Student: The target is a hemerythrin family protein: MAIKWNETLAVGVSEIDEQHRGLFDMLSRLLEACNQGKGKETVGSMIDFLEDYAAKHFSSEEKLQIASGYPQYKAHQGMHREYLQNVAGLRAKLEEQGPTLSFVITVNKTVVDWITNHIKKADRELGQHLQSKSK

The starting antibody Fv is: VH: QVQLQQSGAELARPGASVKLSCKATGYTDRVSWMQWVKQRPGQGMEWIGAIQPFIGTTRYTQKFKGKATLTADKSSSTAFMQLRSLASEDSAVYYCARGGEDSSFSGMAYWGQGTTLTVSS VL: QAVVTQESALTTSPGETVTLTCRSSTGAVTLANGVNWVQEKPDHLFTGLIGGTLDRAPGVPARFSGSLIGDKAALTITGAQTEDEAIYFCALHYRDHLVFGGGTKLTVL

The predicted pose of the binder on its target:
């Protein structure tokens, strides 16, 4: 089963939606690499890129939140920190176990499902806020 | 310092295909997107699409779906645009543009010098 | 389908403050439009000035600033210089694409 961005995940801000497409493509590639039996080095480099990509994505979103006076900025930033901690935890789990079934379950639960729900709720609220007139 | 070097001028016949390139140097940010723009005299500028060079994810304006294909080779830091089924309206200057190390994914801080494509019979 | 409209030409003098505007046919310009401002100098020399509506690109002089004014995006040059004579394009992000305005030719006399 391929993990893929689709229109039900759209938040209505082209730049954010583009960045989310990239994130889902990277997650799909990570899971496929595990499914194909790639080693710790290959999967590890993918997690390193995912961490870099996610950090840059969240920084970009948080700039928009500050510039627009988004009321839920602190809560949203806290969610981003938690996600980045989850991604960093994947690196540690990979080193301990390799890309096992348990590792893949962790990726799906703490990264894929988490970001999907985050987008549908928090990022949609942000998207609606950004599309309103500037105050 | 980010620099974008585009391939040289192209002369093509109607119906042919061409592949234009854009090589990035001095770049350390893996997450920014490479954007492609078409400029015709008197017609203004048109956004063609963008590619994330590390992942390969692409987006296109509807007009250019089927006309343009964006690819990237991360080992050479080069992005490519192939244009198919060339016609006279494809004669234009084509630019690549990209953001830098800043957090902006969709920035156009840096531009290539442009590649002139002439389609004539 | 969306049309982005800019002044066709503006004239200013060295030291003056000038503001270029960028309007969307679909409604008010917001931060969701992630406005880019790009400068074109002779012989197709393009430089990005502003991204994300507000963010000055690296190495761009501080006299350039981006903002939203009413329903429009704006590029303000505070203390224009003779080398600022150029064509200035704005580009707006829409849901599935980016649209350029027609460009404003700025003359500095």

Every structure and binding outcome here comes from prediction, not measurement.

The first candidate is HC R59M, numbering sequentially along each chain. The arginine rests against target E18 and the like-charged R21. Does methionine improve predicted recognition?

Tutor: No, it worsens. Methionine keeps contact with target E18 but not R21. Positive charge beside E18 may be worth more than relief from repulsion by R21. The starting design remains the baseline.

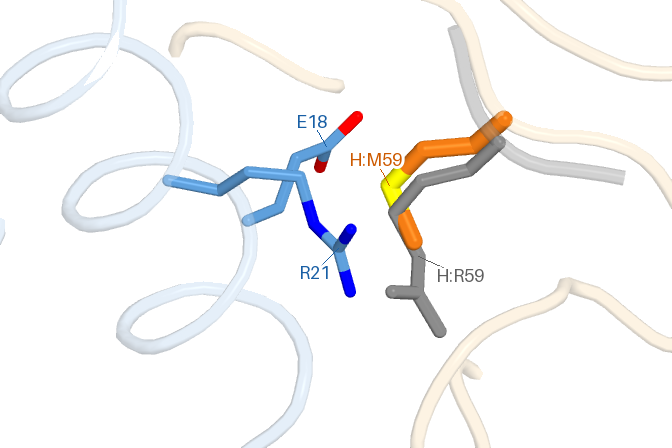
HC R59M beside target E18 and R21, with the old side chain gray, the new one orange and target residues blue. Throughout, dashed lines are the polar contacts of just the one model drawn; the text goes by what most predictions agree on, which may be fewer bonds.

Student: HC A50 only grazes target E18. Does HC A50W hurt or help binding?

Tutor: It is predicted to help, and joins the baseline. Tryptophan lies against target E18, probably filling space that alanine leaves empty. Nearby, HC R59 trades its packing against E18 for a salt bridge. Target S14 gains a hydrogen bond from LC H93 and loses one from LC R95.

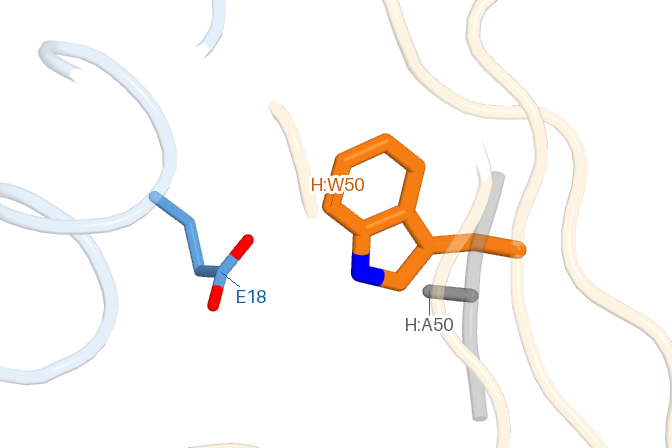
HC A50W beside target E18.

Student: HC R59 now pairs with target E18, and LC Y94 makes a backbone hydrogen bond with target S14. Does HC R59E + LC Y94H lose affinity?

Tutor: Yes, predicted affinity falls sharply, and no reliable binding arrangement emerges. Glutamate could repel target E18, though the two substitutions' effects cannot be separated.

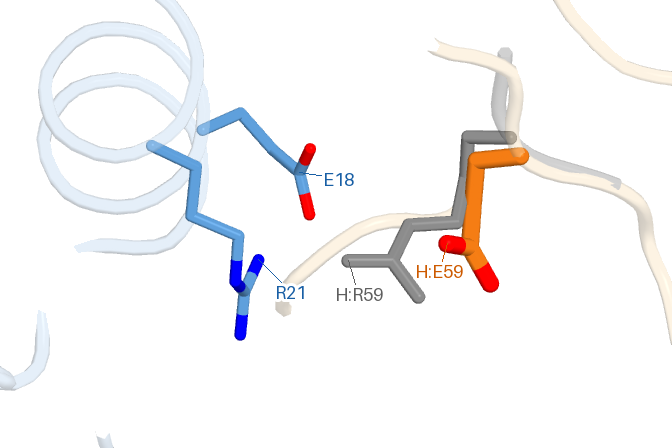
HC R59E overlaid on the baseline pose, with target E18 and R21.

Student: HC G56 has no consistent target contact. Does HC G56D weaken or strengthen binding?

Tutor: It weakens modelled binding. Aspartate finds no partner either, and a hydrogen bond between HC S32 and target K56 disappears. The loop may need glycine's backbone freedom, but the contacts do not establish that.

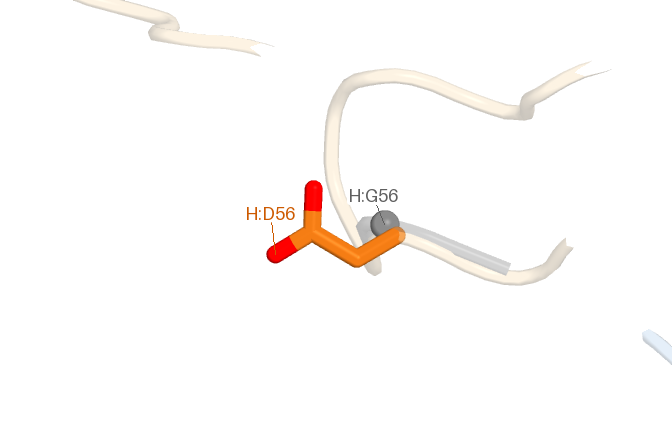
HC G56D, with no target residue near enough to show.

Student: HC W33 sits against target E18. Would HC W33Q be worth keeping?

Tutor: No, expected binding declines steeply, and the antibody cannot be placed with confidence. The broad indole ring probably supplies a packing surface that a smaller, flexible glutamine cannot replace.

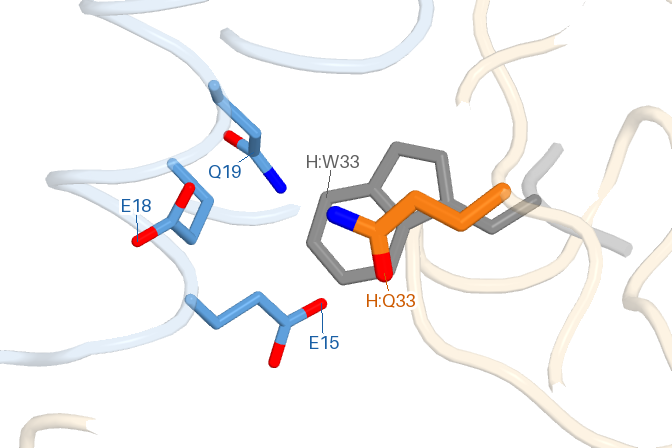
HC W33Q with target E15, E18 and Q19.

Student: HC F54 touches target F49, while HC R59 bridges to target E18. Does HC F54S + HC R59L improve recognition?

Tutor: No, predicted recognition is far worse, with no dependable pose. Serine gives up hydrophobic surface and leucine cannot form a salt bridge, so either or both could be responsible.

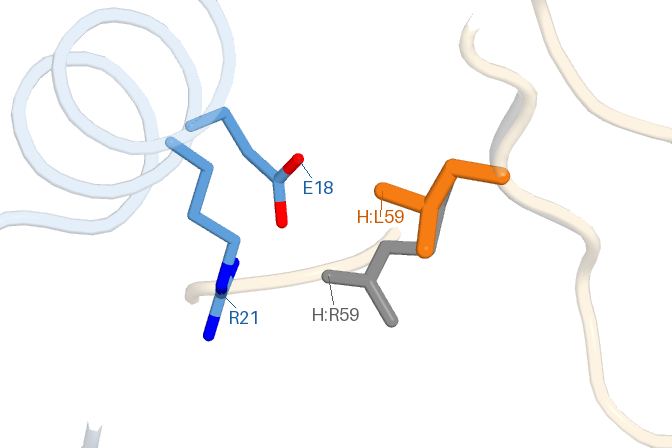
HC R59L overlaid on the baseline pose, with target E18 and R21.

Student: HC F105 nestles among target Q19, Y53, K56 and H57. Does HC R59E + HC F105W, which also replaces the partner of target E18, hurt or help?

Tutor: It hurts badly in the prediction, leaving the docking uncertain. Tryptophan may be too bulky for that site, but the charge reversal, shared with an earlier poor candidate, could be enough by itself.

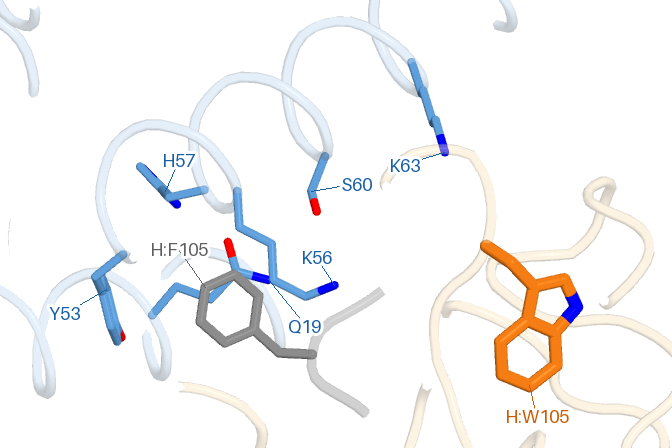
HC F105W overlaid on the baseline pose, among target Q19, Y53, K56 and H57.

Student: HC F105Y alone adds just a hydroxyl to the ring in that same site. Does this candidate lose affinity?

Tutor: Yes, the computed loss is large, and no convincing complex forms. The ring's surroundings may be too snug for an extra oxygen, or may bury the hydroxyl without a hydrogen-bond partner. A tight fit would also be consistent with the tryptophan result.

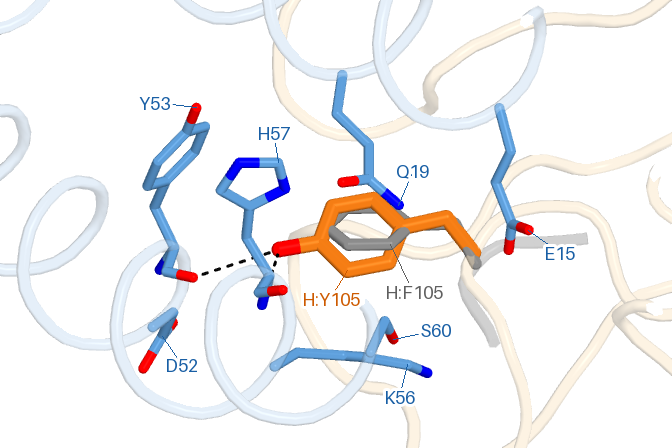
HC F105Y among target Q19, Y53, K56, H57 and S60.

Student: HC D29 leans on target K56 and forms a salt bridge with it. Does HC D29W weaken or strengthen binding?

Tutor: It strengthens predicted binding, so the baseline now carries HC D29W + HC A50W. The new tryptophan has no persistent target contact. Elsewhere, HC I55 gains packing against target D25 and Y53, and HC T58 gains a backbone hydrogen bond with target R21, while HC S32 and LC H93 lose their hydrogen bonds to the target. The benefit seems indirect, perhaps from a shift in how the loops sit.

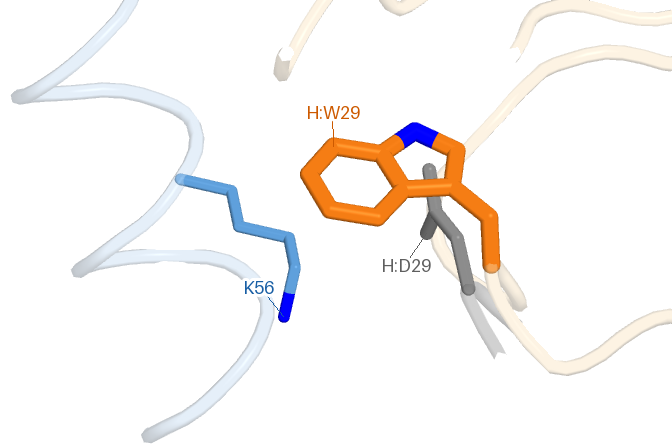
HC D29W near target K56.

Student: LC L31 lies against target A67 and S68. Would LC L31K be worth keeping?

Tutor: No, modelled binding drops greatly. Lysine touches target L64 and A67 but forms no salt bridge, and the recently gained contacts with target Y53 and R21 vanish. A new backbone hydrogen bond between HC E101 and target K56 does not compensate. This largely nonpolar patch probably suits leucine better than a charged side chain.

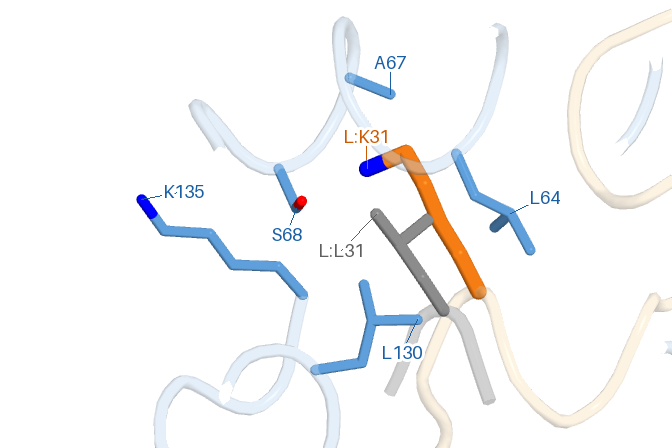
LC L31K with target L64, A67, S68 and L130.

Student: In this baseline, LC R95 has a backbone hydrogen bond with target S14. Does LC R95I improve recognition?

Tutor: No, recognition is predicted to worsen. The backbone bond survives, but HC I55 loses contact with target D25, and LC A32 with target Q131. Branched isoleucine might alter the loop's seating, though nothing in its own contacts explains the decline.

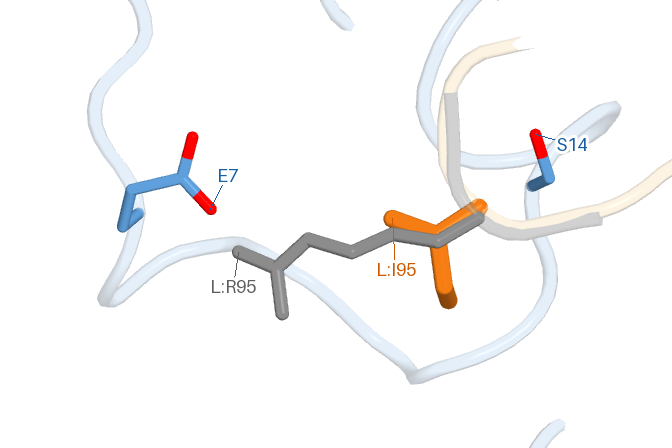
LC R95I near target E7 and S14.

Student: HC R30 currently makes no lasting target contact. Does HC R30K hurt or help?

Tutor: It hurts computed binding, although lysine keeps the charge and gains contact with target F49. The contacts leave the cause unclear, and show that an added contact need not mean a better design.

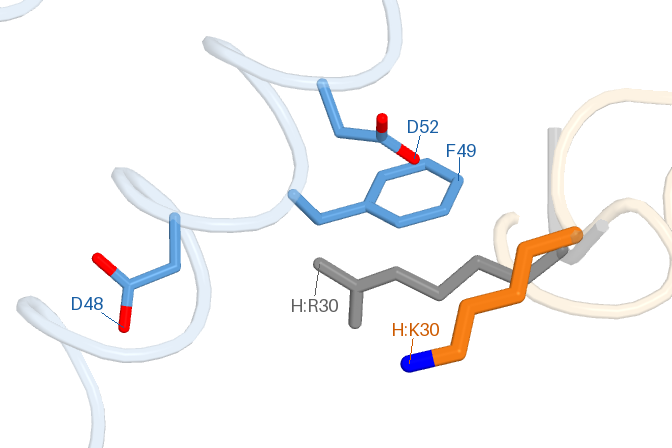
HC R30K near target D48, F49 and D52.

Student: LC Y94 has its backbone bond with target S14, which LC D96 only brushes. Does LC Y94F + LC D96S lose affinity?

Tutor: Yes, expected affinity is much lower, and the pose is too uncertain to read. The tyrosine hydroxyl or the aspartate might support this loop's shape, but neither substitution is tested alone.

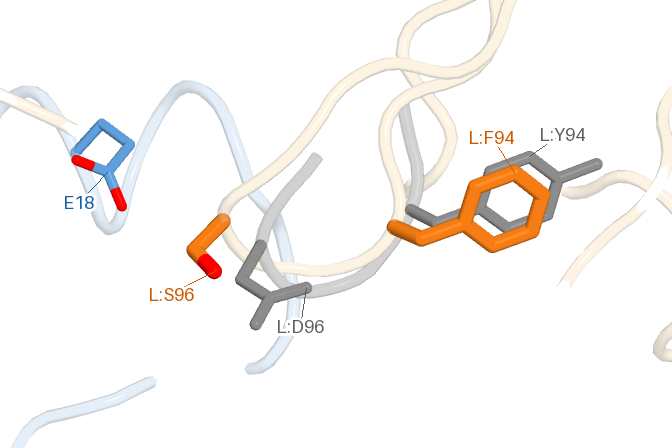
LC Y94F + LC D96S with target E18.

Student: HC W33 now covers target Q19 as well as E18. Does HC W33H weaken or strengthen binding?

Tutor: It weakens predicted binding. Histidine holds no stable target contact, HC I55 loses its packing against target G22 and Y53, and HC T58 loses its bond with target R21. As with glutamine, a smaller, more polar side chain seems unable to span the surface that tryptophan reaches.

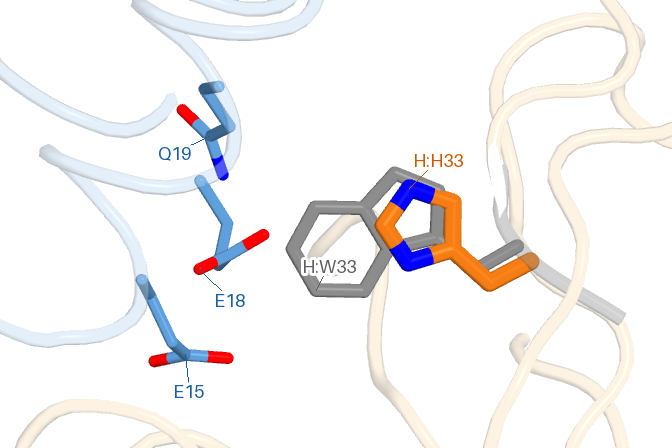
HC W33H with target E15, E18 and Q19.

Student: HC F54 rests on target M26 and F49, while LC G34 scarcely reaches target E15. Would HC F54I + LC G34S be worth keeping?

Tutor: Yes, modelled binding improves, and both enter the baseline. Isoleucine loses target M26, keeps F49 and makes a backbone hydrogen bond with R29. Serine hydrogen-bonds to target E15, which also gains backbone bonds from HC F105 and HC S106. A better-satisfied carboxylate is a plausible reason, but neither substitution can take the credit alone.

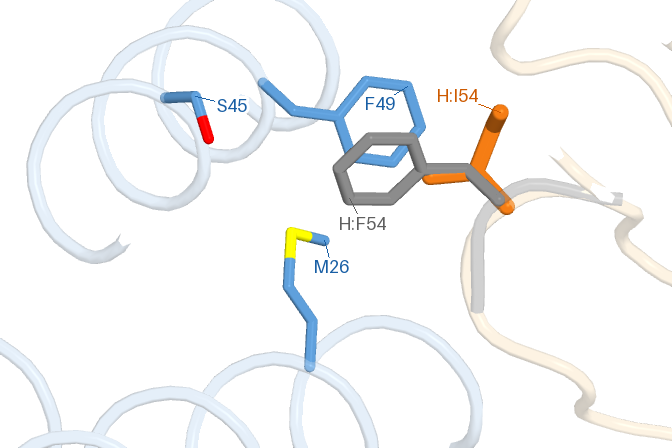
HC F54I with target M26, S45 and F49.

Student: Which design is best overall?

Tutor: The one carrying HC D29W + HC A50W + HC F54I + LC G34S. It is predicted to bind far better than the start, with a confidently modelled interface.

Its sequence is: VH: QVQLQQSGAELARPGASVKLSCKATGYTWRVSWMQWVKQRPGQGMEWIGWIQPIIGTTRYTQKFKGKATLTADKSSSTAFMQLRSLASEDSAVYYCARGGEDSSFSGMAYWGQGTTLTVSS VL: QAVVTQESALTTSPGETVTLTCRSSTGAVTLANSVNWVQEKPDHLFTGLIGGTLDRAPGVPARFSGSLIGDKAALTITGAQTEDEAIYFCALHYRDHLVFGGGTKLTVL

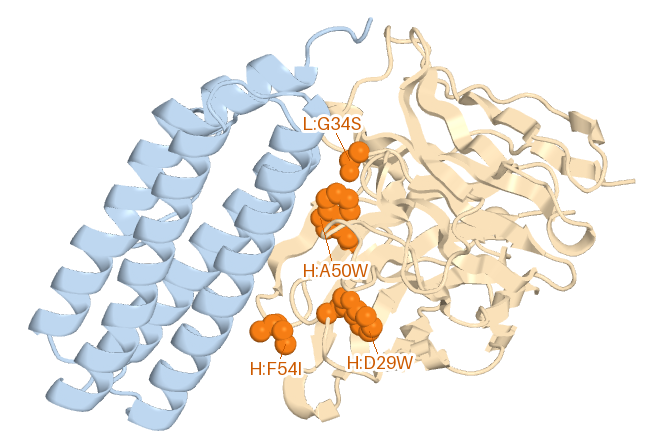
The final complex, with the target pale blue, the antibody pale orange and the substituted side chains as orange spheres.

Student: What does this target want from a binder?

Tutor: Around target E18, the predictions favor broad aromatic surfaces and a positive charge, supplied by HC W33, HC W50 and HC R59. They favor phenylalanine at HC 105 among target Q19, Y53, K56 and H57. Hydrophobic HC V31, HC I54 and HC I55 meet target F49, while LC L31 covers the patch around target A67. In the best design, target E15 takes hydrogen bonds from small polar residues, namely HC S104, HC S106 and LC S34. Tryptophan is also favored over aspartate at HC 29, apparently indirectly.

The predictions argue against shrinking HC W33, removing the positive charge at HC 59, adding a hydroxyl to HC F105 or putting lysine at LC 31. They also favor retaining HC R30, HC G56 and the LC 94–96 loop beside target S14, where visible contacts understate the cost of a substitution.